Side-chain swaps in a minibinder for RNA pyrophosphohydrolase

The target is RNA pyrophosphohydrolase from Pseudovibrio, or possibly one domain of it.

Target sequence: MSKENAPTYIEAASVACVHNNQVLLIKRGLPPGEGLWAFPGGKVMPLESPEQAARRELLEETTLYAQDLKSWTVSYPSPEDCDVQYRIHVFTCNLMVGREEAASDAAELGWYSLEASMGLPLAPGMQQHLLNLFR

Starting binder, 91 residues: SIERIMSLLRRGVRAIIEFKESPPGSEEKFRYFNEAAEALGQAKEESNIESLRTIREELKNDPDRDSDDVAVQLDVVEKRLEKLEEEARQQ

The predicted pose of the binder on its target:
């Protein structure tokens, strides 16, 4: 029996929306990570690409529509020893339409500078993402 | 054509509005998102700086420009145009 296979990944997508040297963050309203701040995002649904998921989740959670998305990085926030791991496709966006409002699974949202974001209870991996995003 | 891009823009923006008004988790909410992504994606693919400038002026002169529908269409066009013009300056 093979037991050295690659882990099974739960595919997810998120988007770092940047405007005026600030990034949009949401406070997660549901597990995992309820109460922690992260980029808007969620699981990739069947027959959906990660880019489609990022755009859909942004619209659902913030009421913003992303006109343009650029692939940026892939994040693996789960502990190395977990049997089931998340693979998060992270996009950037600087072209959004609409007026942001926390909705659906997001409890709160806000625009944060790098400095202000470091005062938030951040989801795993977010500190490094924010440092890289603003370099 | 200008007429086709404006039709796609109108359709996509209508779908965004319907998406926001749809019940959470409903199948029609997912369907409206797909309609919006398809229409706005195609409008983006078919447009350029010249066509967007023309459409912007048409939307600004629309008698219903204060409606949510036209206001969102104008916002889409203006933001896309700003990005394209910025990219052109960097060449």
């Amino acid at each position: 029996m093979s037991k050295e296979n690659a882990p099974t990944y739960i595919e997810a997508a998120s988007v770092a929306c940047v405007h005026n040297n600030q990034v949009l963050l949401i406070k997660r309203g549901l597990p995992p990570g309820e109460g922690l701040w992260a980029f808007p995002g969620g699981k990739v649904m069947p027959l959906e690409s990660p880019e489609q998921a990022a755009r859909r989740e942004l619209l659902e959670e913030t009421t913003l529509y992303a006109q343009d998305l650029k692939s940026w990085t892939v994040s693996y926030p789960s502990p190395e020893d977990c049997d089931v791991q998340y693979r998060i496709h992270v996009f950037t966006c600087n072209l959004m339409v609409g007026r942001e409002e926390a909705a659906s699974d997001a409890a709160e949202l806000g625009w944060y500078s790098l400095e202000a974001s470091m005062g938030l209870p951040l989801a795993p991996g977010m500190q490094q993402h924010l440092l890289n995003l603003f370099r | 054509s200008i007429e086709r891009i404006m039709s796609l823009l109108r359709r996509g923006v209508r779908a965004i509005i319907e998406f926001k008004e749809s019940p959470p988790g409903s199948e029609e909410k997912f369907r409206y998102f797909n309609e919006a992504a398809e229409a706005l994606g195609q409008a983006k693919e078919e447009s350029n700086i010249e066509s967007l400038r023309t459409i912007r002026e048409e939307l600004k002169n629309d008698p219903d420009r204060d409606s949510d529908d036209v206001a969102v269409q104008l916002d889409v066009v203006e933001k896309r145009l700003e990005k394209l013009e910025e990219e052109a300056r960097q060449q």

The site on the target spans a helical stretch (Gln52, Arg55, Arg56, Leu59, Glu60) and loops that include Thr63, Tyr65, Gln67, Asp68 and Leu95 to Gly98. All structures and binding outcomes here are computed, not measured. Each mutant is made from, and compared with, the best binder so far, called the incumbent. Swaps always name binder residues.

Problem: The claim is that the F30Y mutant binds better than the starting design. Agree or disagree?

Solution: Disagree; predicted binding is about equal, so Phe30 stays. On binder helix 2, it rests against target Arg56. Tyrosine keeps that contact and reaches target Glu48, while binder Phe19 and Lys29 pick up target Arg56 and Glu60, respectively. The extra contacts bring no clear benefit.

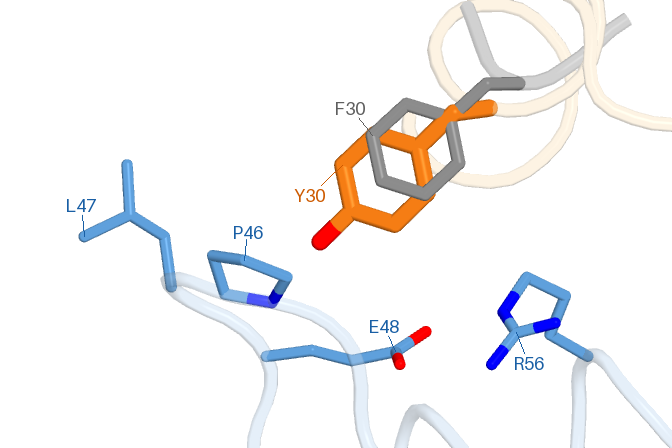
F30Y near target Glu48 and Arg56, with the old side chain gray, the new one orange and target residues blue. Each close-up shows one of several predicted models, with close polar atoms joined by dashes; some don't hold up in repeat predictions, and the text doesn't count them.

Problem: What verdict would you give L40F for binding the target?

Solution: Neutral; predicted binding is flat, and Leu40 stays. Either side chain on helix 2 meets target Tyr65, which seems to accept both hydrophobic shapes. Elsewhere, binder Asp75 loses its hydrogen bond to the backbone of target Gly98.

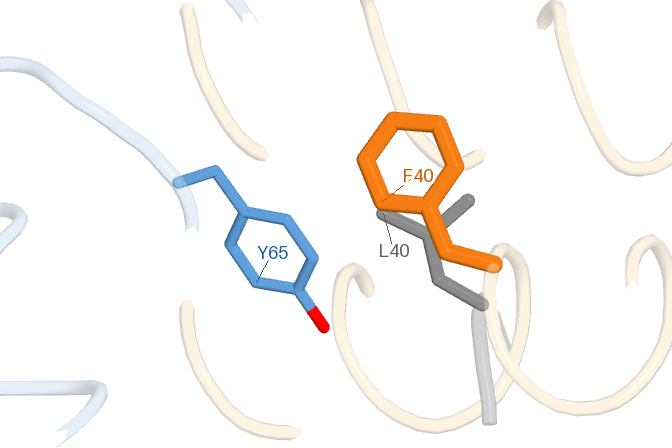
L40F beside target Tyr65.

Problem: Does binding survive D75Y intact?

Solution: No, it is predicted to weaken, and the swap is dropped. Asp75, on binder helix 4, lies against target Val97 and hydrogen-bonds to the Gly98 backbone. The mutant cannot be placed reliably, but a bulky ring plausibly fits this loop less well than a short carboxylate.

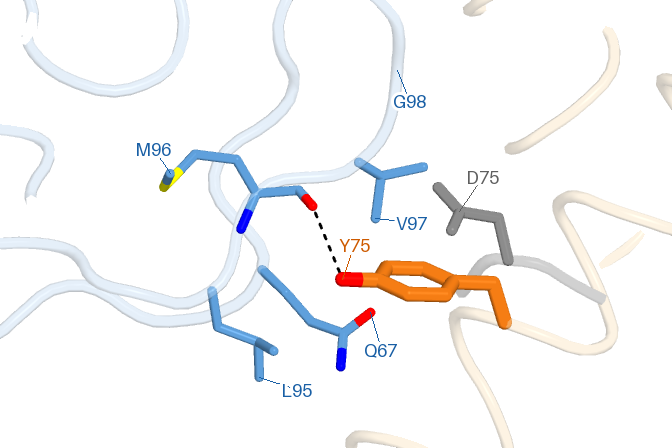
D75Y with target Gln67 and Leu95 to Gly98.

Problem: Is R80I with K83Y likely to strengthen binding?

Solution: No, the pair is predicted to weaken it and is set aside. Both original helix 4 residues form salt bridges with target Asp68, and Lys83 also meets target Leu95. Removing both positive charges probably leaves that aspartate poorly partnered, though neither swap can be blamed alone.

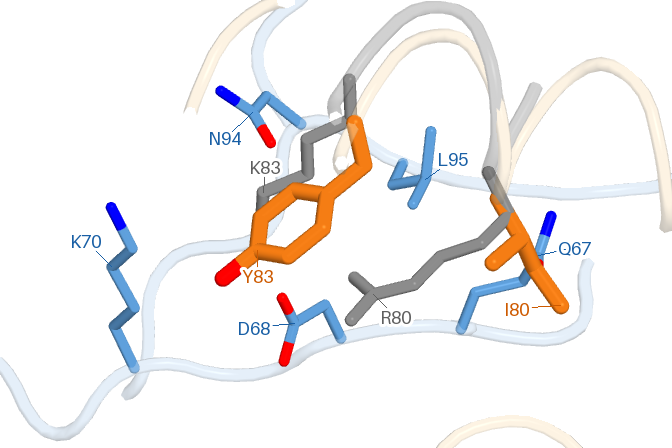
R80I and K83Y laid onto the earlier design's pose, near target Asp68 and Leu95.

Problem: The claim is that K20F with R80H beats the incumbent. Agree or disagree?

Solution: Agree; this mutant is predicted to bind better and becomes the incumbent. On binder helix 1, Lys20 touches target Thr63, whereas Phe20 covers Leu59 too, a plausible hydrophobic gain. Binder His80 gives up the salt bridge to target Asp68 and only grazes Leu95. Binder Lys44 also loses its bridge to that aspartate but settles against target Gln67. This comparison cannot divide the credit between the swaps.

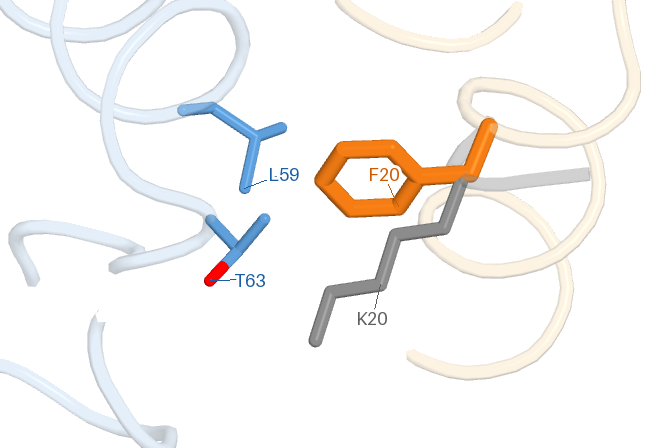
K20F beside target Leu59 and Thr63.

Problem: What verdict would you give F33D with A36S?

Solution: Unfavourable; predicted binding falls sharply, and the incumbent stands. On binder helix 2, Phe33 lies against target Arg55 and Arg56, while Ala36 just brushes target Tyr65. Aspartate might seem a natural partner for arginines, but it lacks the broad face a ring offers them. That loss is a likely cause, though serine may contribute.

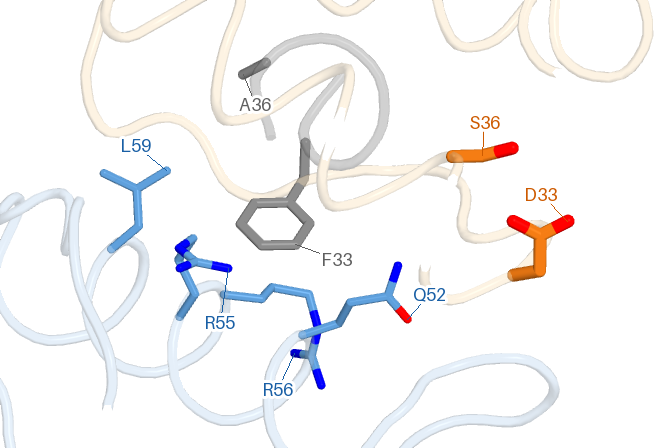
F33D and A36S laid onto the earlier design's pose, near target Arg55, Arg56 and Leu59.

Problem: Does binding survive F20K intact?

Solution: No, it is predicted to weaken greatly, so Phe20 stays. Restoring lysine removes the ring from target Leu59 and Thr63 and leaves no dependable model of the complex. This single swap shows that the present incumbent relies on Phe20, probably for hydrophobic cover.

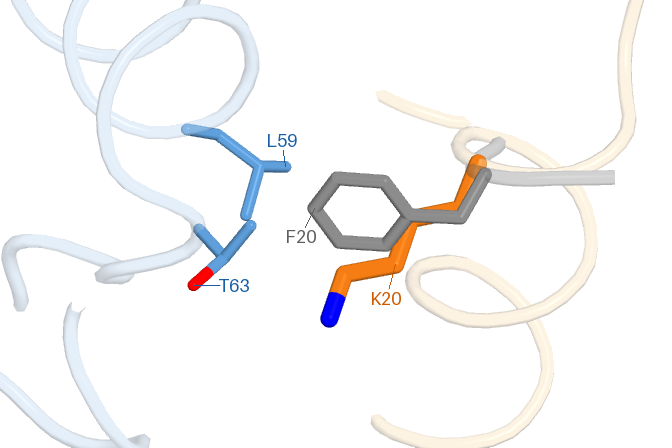
F20K beside target Leu59 and Thr63.

Problem: Is K44Y with H80L likely to strengthen binding?

Solution: No, much weaker binding is predicted, and neither swap is kept. Lys44, on binder helix 2, sits against target Gln67 and Asp68, while binder His80 hardly reaches target Leu95. Losing a positive charge beside the aspartate may be the cost, but the two effects are not separated.

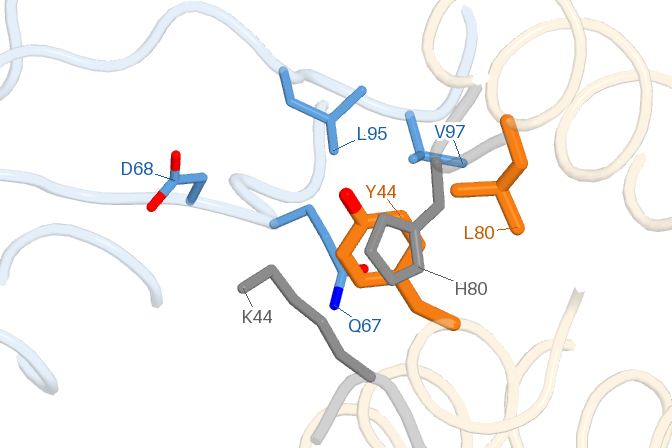
K44Y and H80L with target Gln67, Asp68, Leu95 and Val97.

Problem: The claim is that F20K with F30L makes a better binder. Agree or disagree?

Solution: Disagree; it is predicted to bind worse and is dropped. The binder loses one ring from target Leu59 and Thr63 and another from target Arg56. F20K alone is already damaging, so this says little against leucine. The contacts do not explain why the pair suffers less than the single swap.

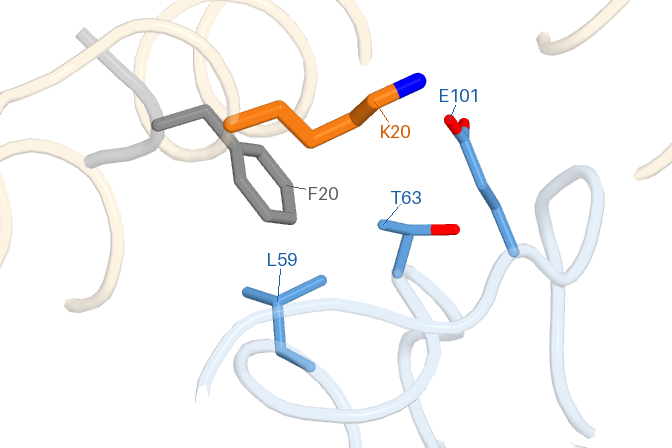
F20K with target Leu59, Thr63 and Glu101.

Problem: What verdict would you give F30Y on the present incumbent?

Solution: Neutral; computed binding is again about level, and Phe30 remains. Tyrosine once more keeps target Arg56 and adds Glu48, suggesting that the shared ring does the useful work and the hydroxyl adds little.

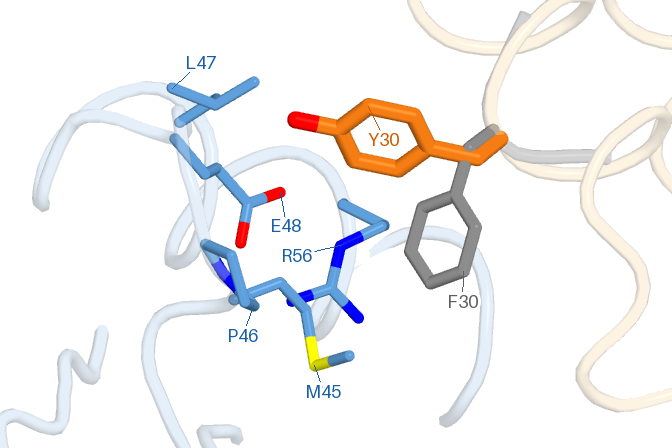
F30Y with target Met45 to Glu48 and Arg56.

Problem: Does binding survive I16H with K29A intact?

Solution: No, a steep loss is predicted, and the incumbent holds. Ile16, on binder helix 1, nestles against target Tyr65, while Lys29 on helix 2 only skims target Glu60. Putting polar histidine into a hydrophobic contact is a reasonable suspect, although removing a positive charge near the glutamate could also matter.

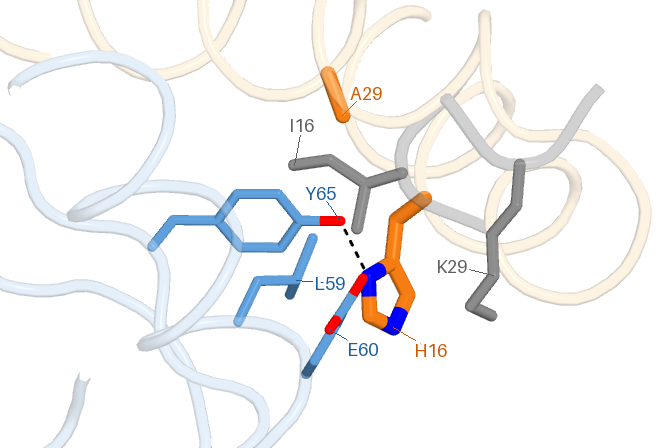
I16H and K29A with target Leu59, Glu60 and Tyr65.

Problem: Is H80F with K83R likely to strengthen binding?

Solution: No, it is expected to weaken it greatly, so both are discarded. Binder Lys83 forms a salt bridge with target Asp68, hydrogen-bonds to Asn94 and leans on Leu95, which binder His80 only grazes. Arginine keeps the charge, but its broader tip may not fit this arrangement. The new phenylalanine could also be responsible.

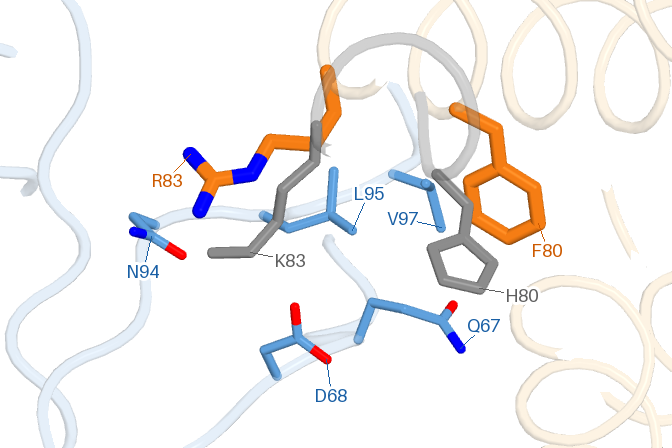
H80F and K83R near target Asp68, Asn94 and Leu95.

Problem: The claim is that the K83E mutant outdoes the incumbent. Agree or disagree?

Solution: Disagree; it is predicted to bind far worse, and Lys83 stays. The swap replaces the partner of target Asp68, Asn94 and Leu95 with an acid, probably turning a salt bridge into repulsion.

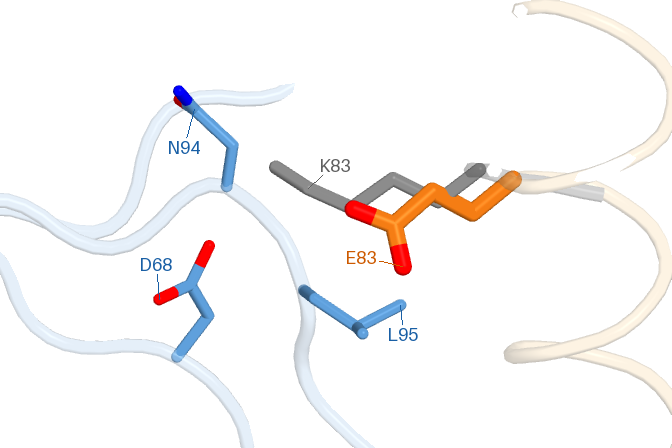
K83E with target Asp68, Asn94 and Leu95.

Problem: What verdict would you give V72L?

Solution: Favourable; predicted binding rises greatly, and this mutant becomes the incumbent. Val72, on binder helix 4, has no consistent contact with the target, and leucine only just reaches target Gly98. So slight a contact does not explain the gain. Leucine generally suits helices better than valine does, which may help.

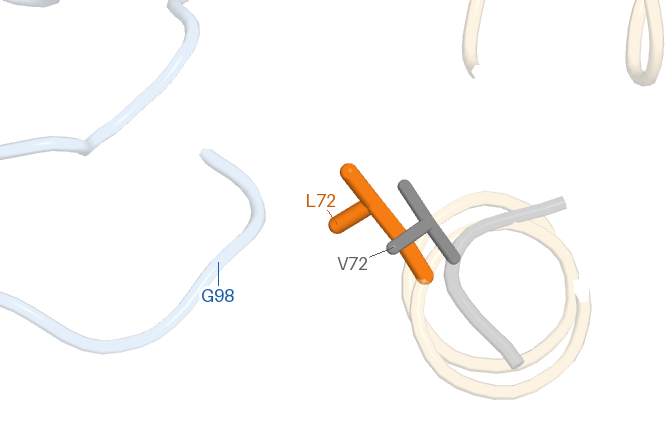
V72L beside target Gly98.

Problem: Does binding survive F20K with A37E intact?

Solution: Yes, and it is predicted to improve, so both swaps are carried forward. On binder helix 2, Ala37 scarcely meets target Tyr65, whereas Glu37 hydrogen-bonds to target Gln52 and lies along Arg55, forming a salt bridge with it. Binder Lys20 keeps target Thr63 but loses Leu59. Elsewhere, binder Leu72 and Asp75 gain contact with target Val97, and binder Lys79 with target Leu95. Since F20K hurts in an earlier incumbent, Glu37 plausibly drives the gain, though Leu72 may also make the ring easier to spare.

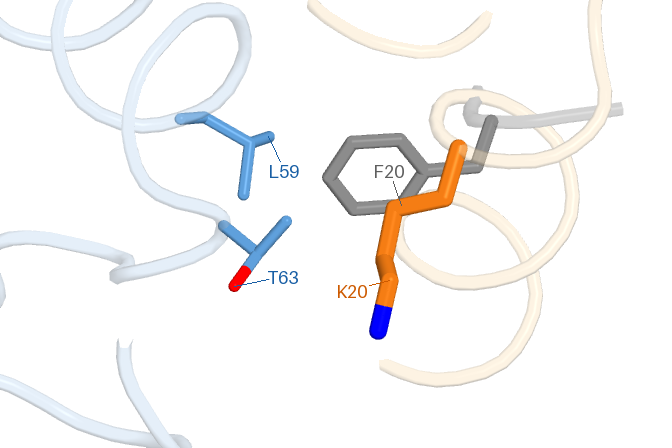
F20K with target Leu59 and Thr63.

Problem: Is I16N with K20S likely to strengthen binding?

Solution: No, predicted binding drops steeply, and the pair is rejected. Binder Ile16 and Lys20 rest on target Tyr65 and Thr63, respectively. In their place, Asn16 merely brushes target Leu59 and Tyr65, and Ser20 hardly reaches that leucine. Binder Phe30, Leu72 and Lys79 also lose their respective contacts with target Arg56, Val97 and Leu95. Together, these small polar side chains on helix 1 seem to loosen the wider interface.

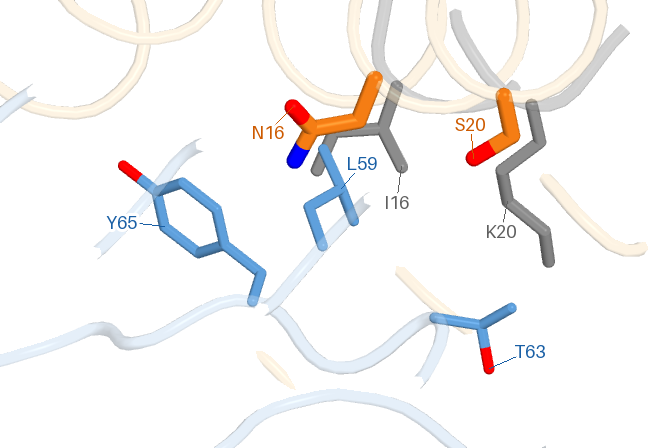
I16N and K20S with target Leu59, Thr63 and Tyr65.

The best design of the series carries A37E, V72L and R80H, with position 20 back at lysine. It is predicted to bind far better than the start, and its interface is modelled with confidence.

Final sequence: SIERIMSLLRRGVRAIIEFKESPPGSEEKFRYFNEAEEALGQAKEESNIESLRTIREELKNDPDRDSDDVALQLDVVEKHLEKLEEEARQQ

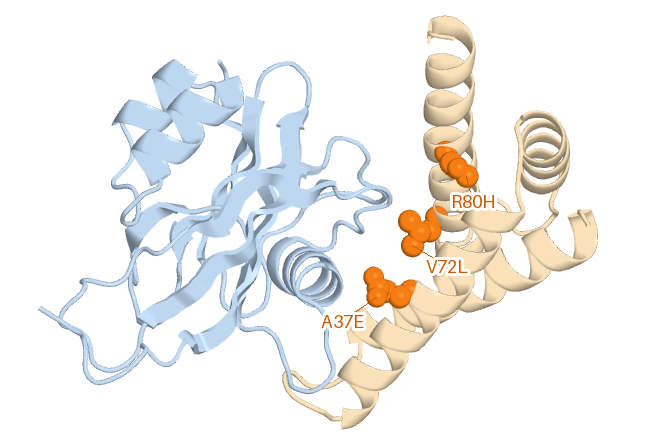
The whole final complex, with the target pale blue, the binder pale orange and side chains that differ from the start as orange spheres.

What does this target want from a binder? Along the target's helical stretch, the predictions favour aromatic rings at binder positions 19, 30 and 33, with phenylalanine or tyrosine serving at 30. Charged partners flank them: binder Glu37 for target Arg55 and Gln52, and binder Lys29 for target Glu60. Target Tyr65 is best met by hydrophobic side chains, isoleucine at binder position 16 and leucine or phenylalanine at 40. Position 20 depends on context, with phenylalanine favoured until Glu37 and Leu72 are present, when lysine is workable.

Along the target's loops, the predictions favour binder Lys83 opposite target Asp68, binder Lys44 beside target Gln67, and binder Leu72 and Asp75 at target Val97 and Gly98. Binder Val76 and Lys79 also make contact here but, like Phe19, are never varied. The predictions argue against an acid at binder position 83 or tyrosine at 75 and, less certainly because the swaps come in pairs, against polar replacements at 16 and 33 or stripping positive charge from around target Asp68.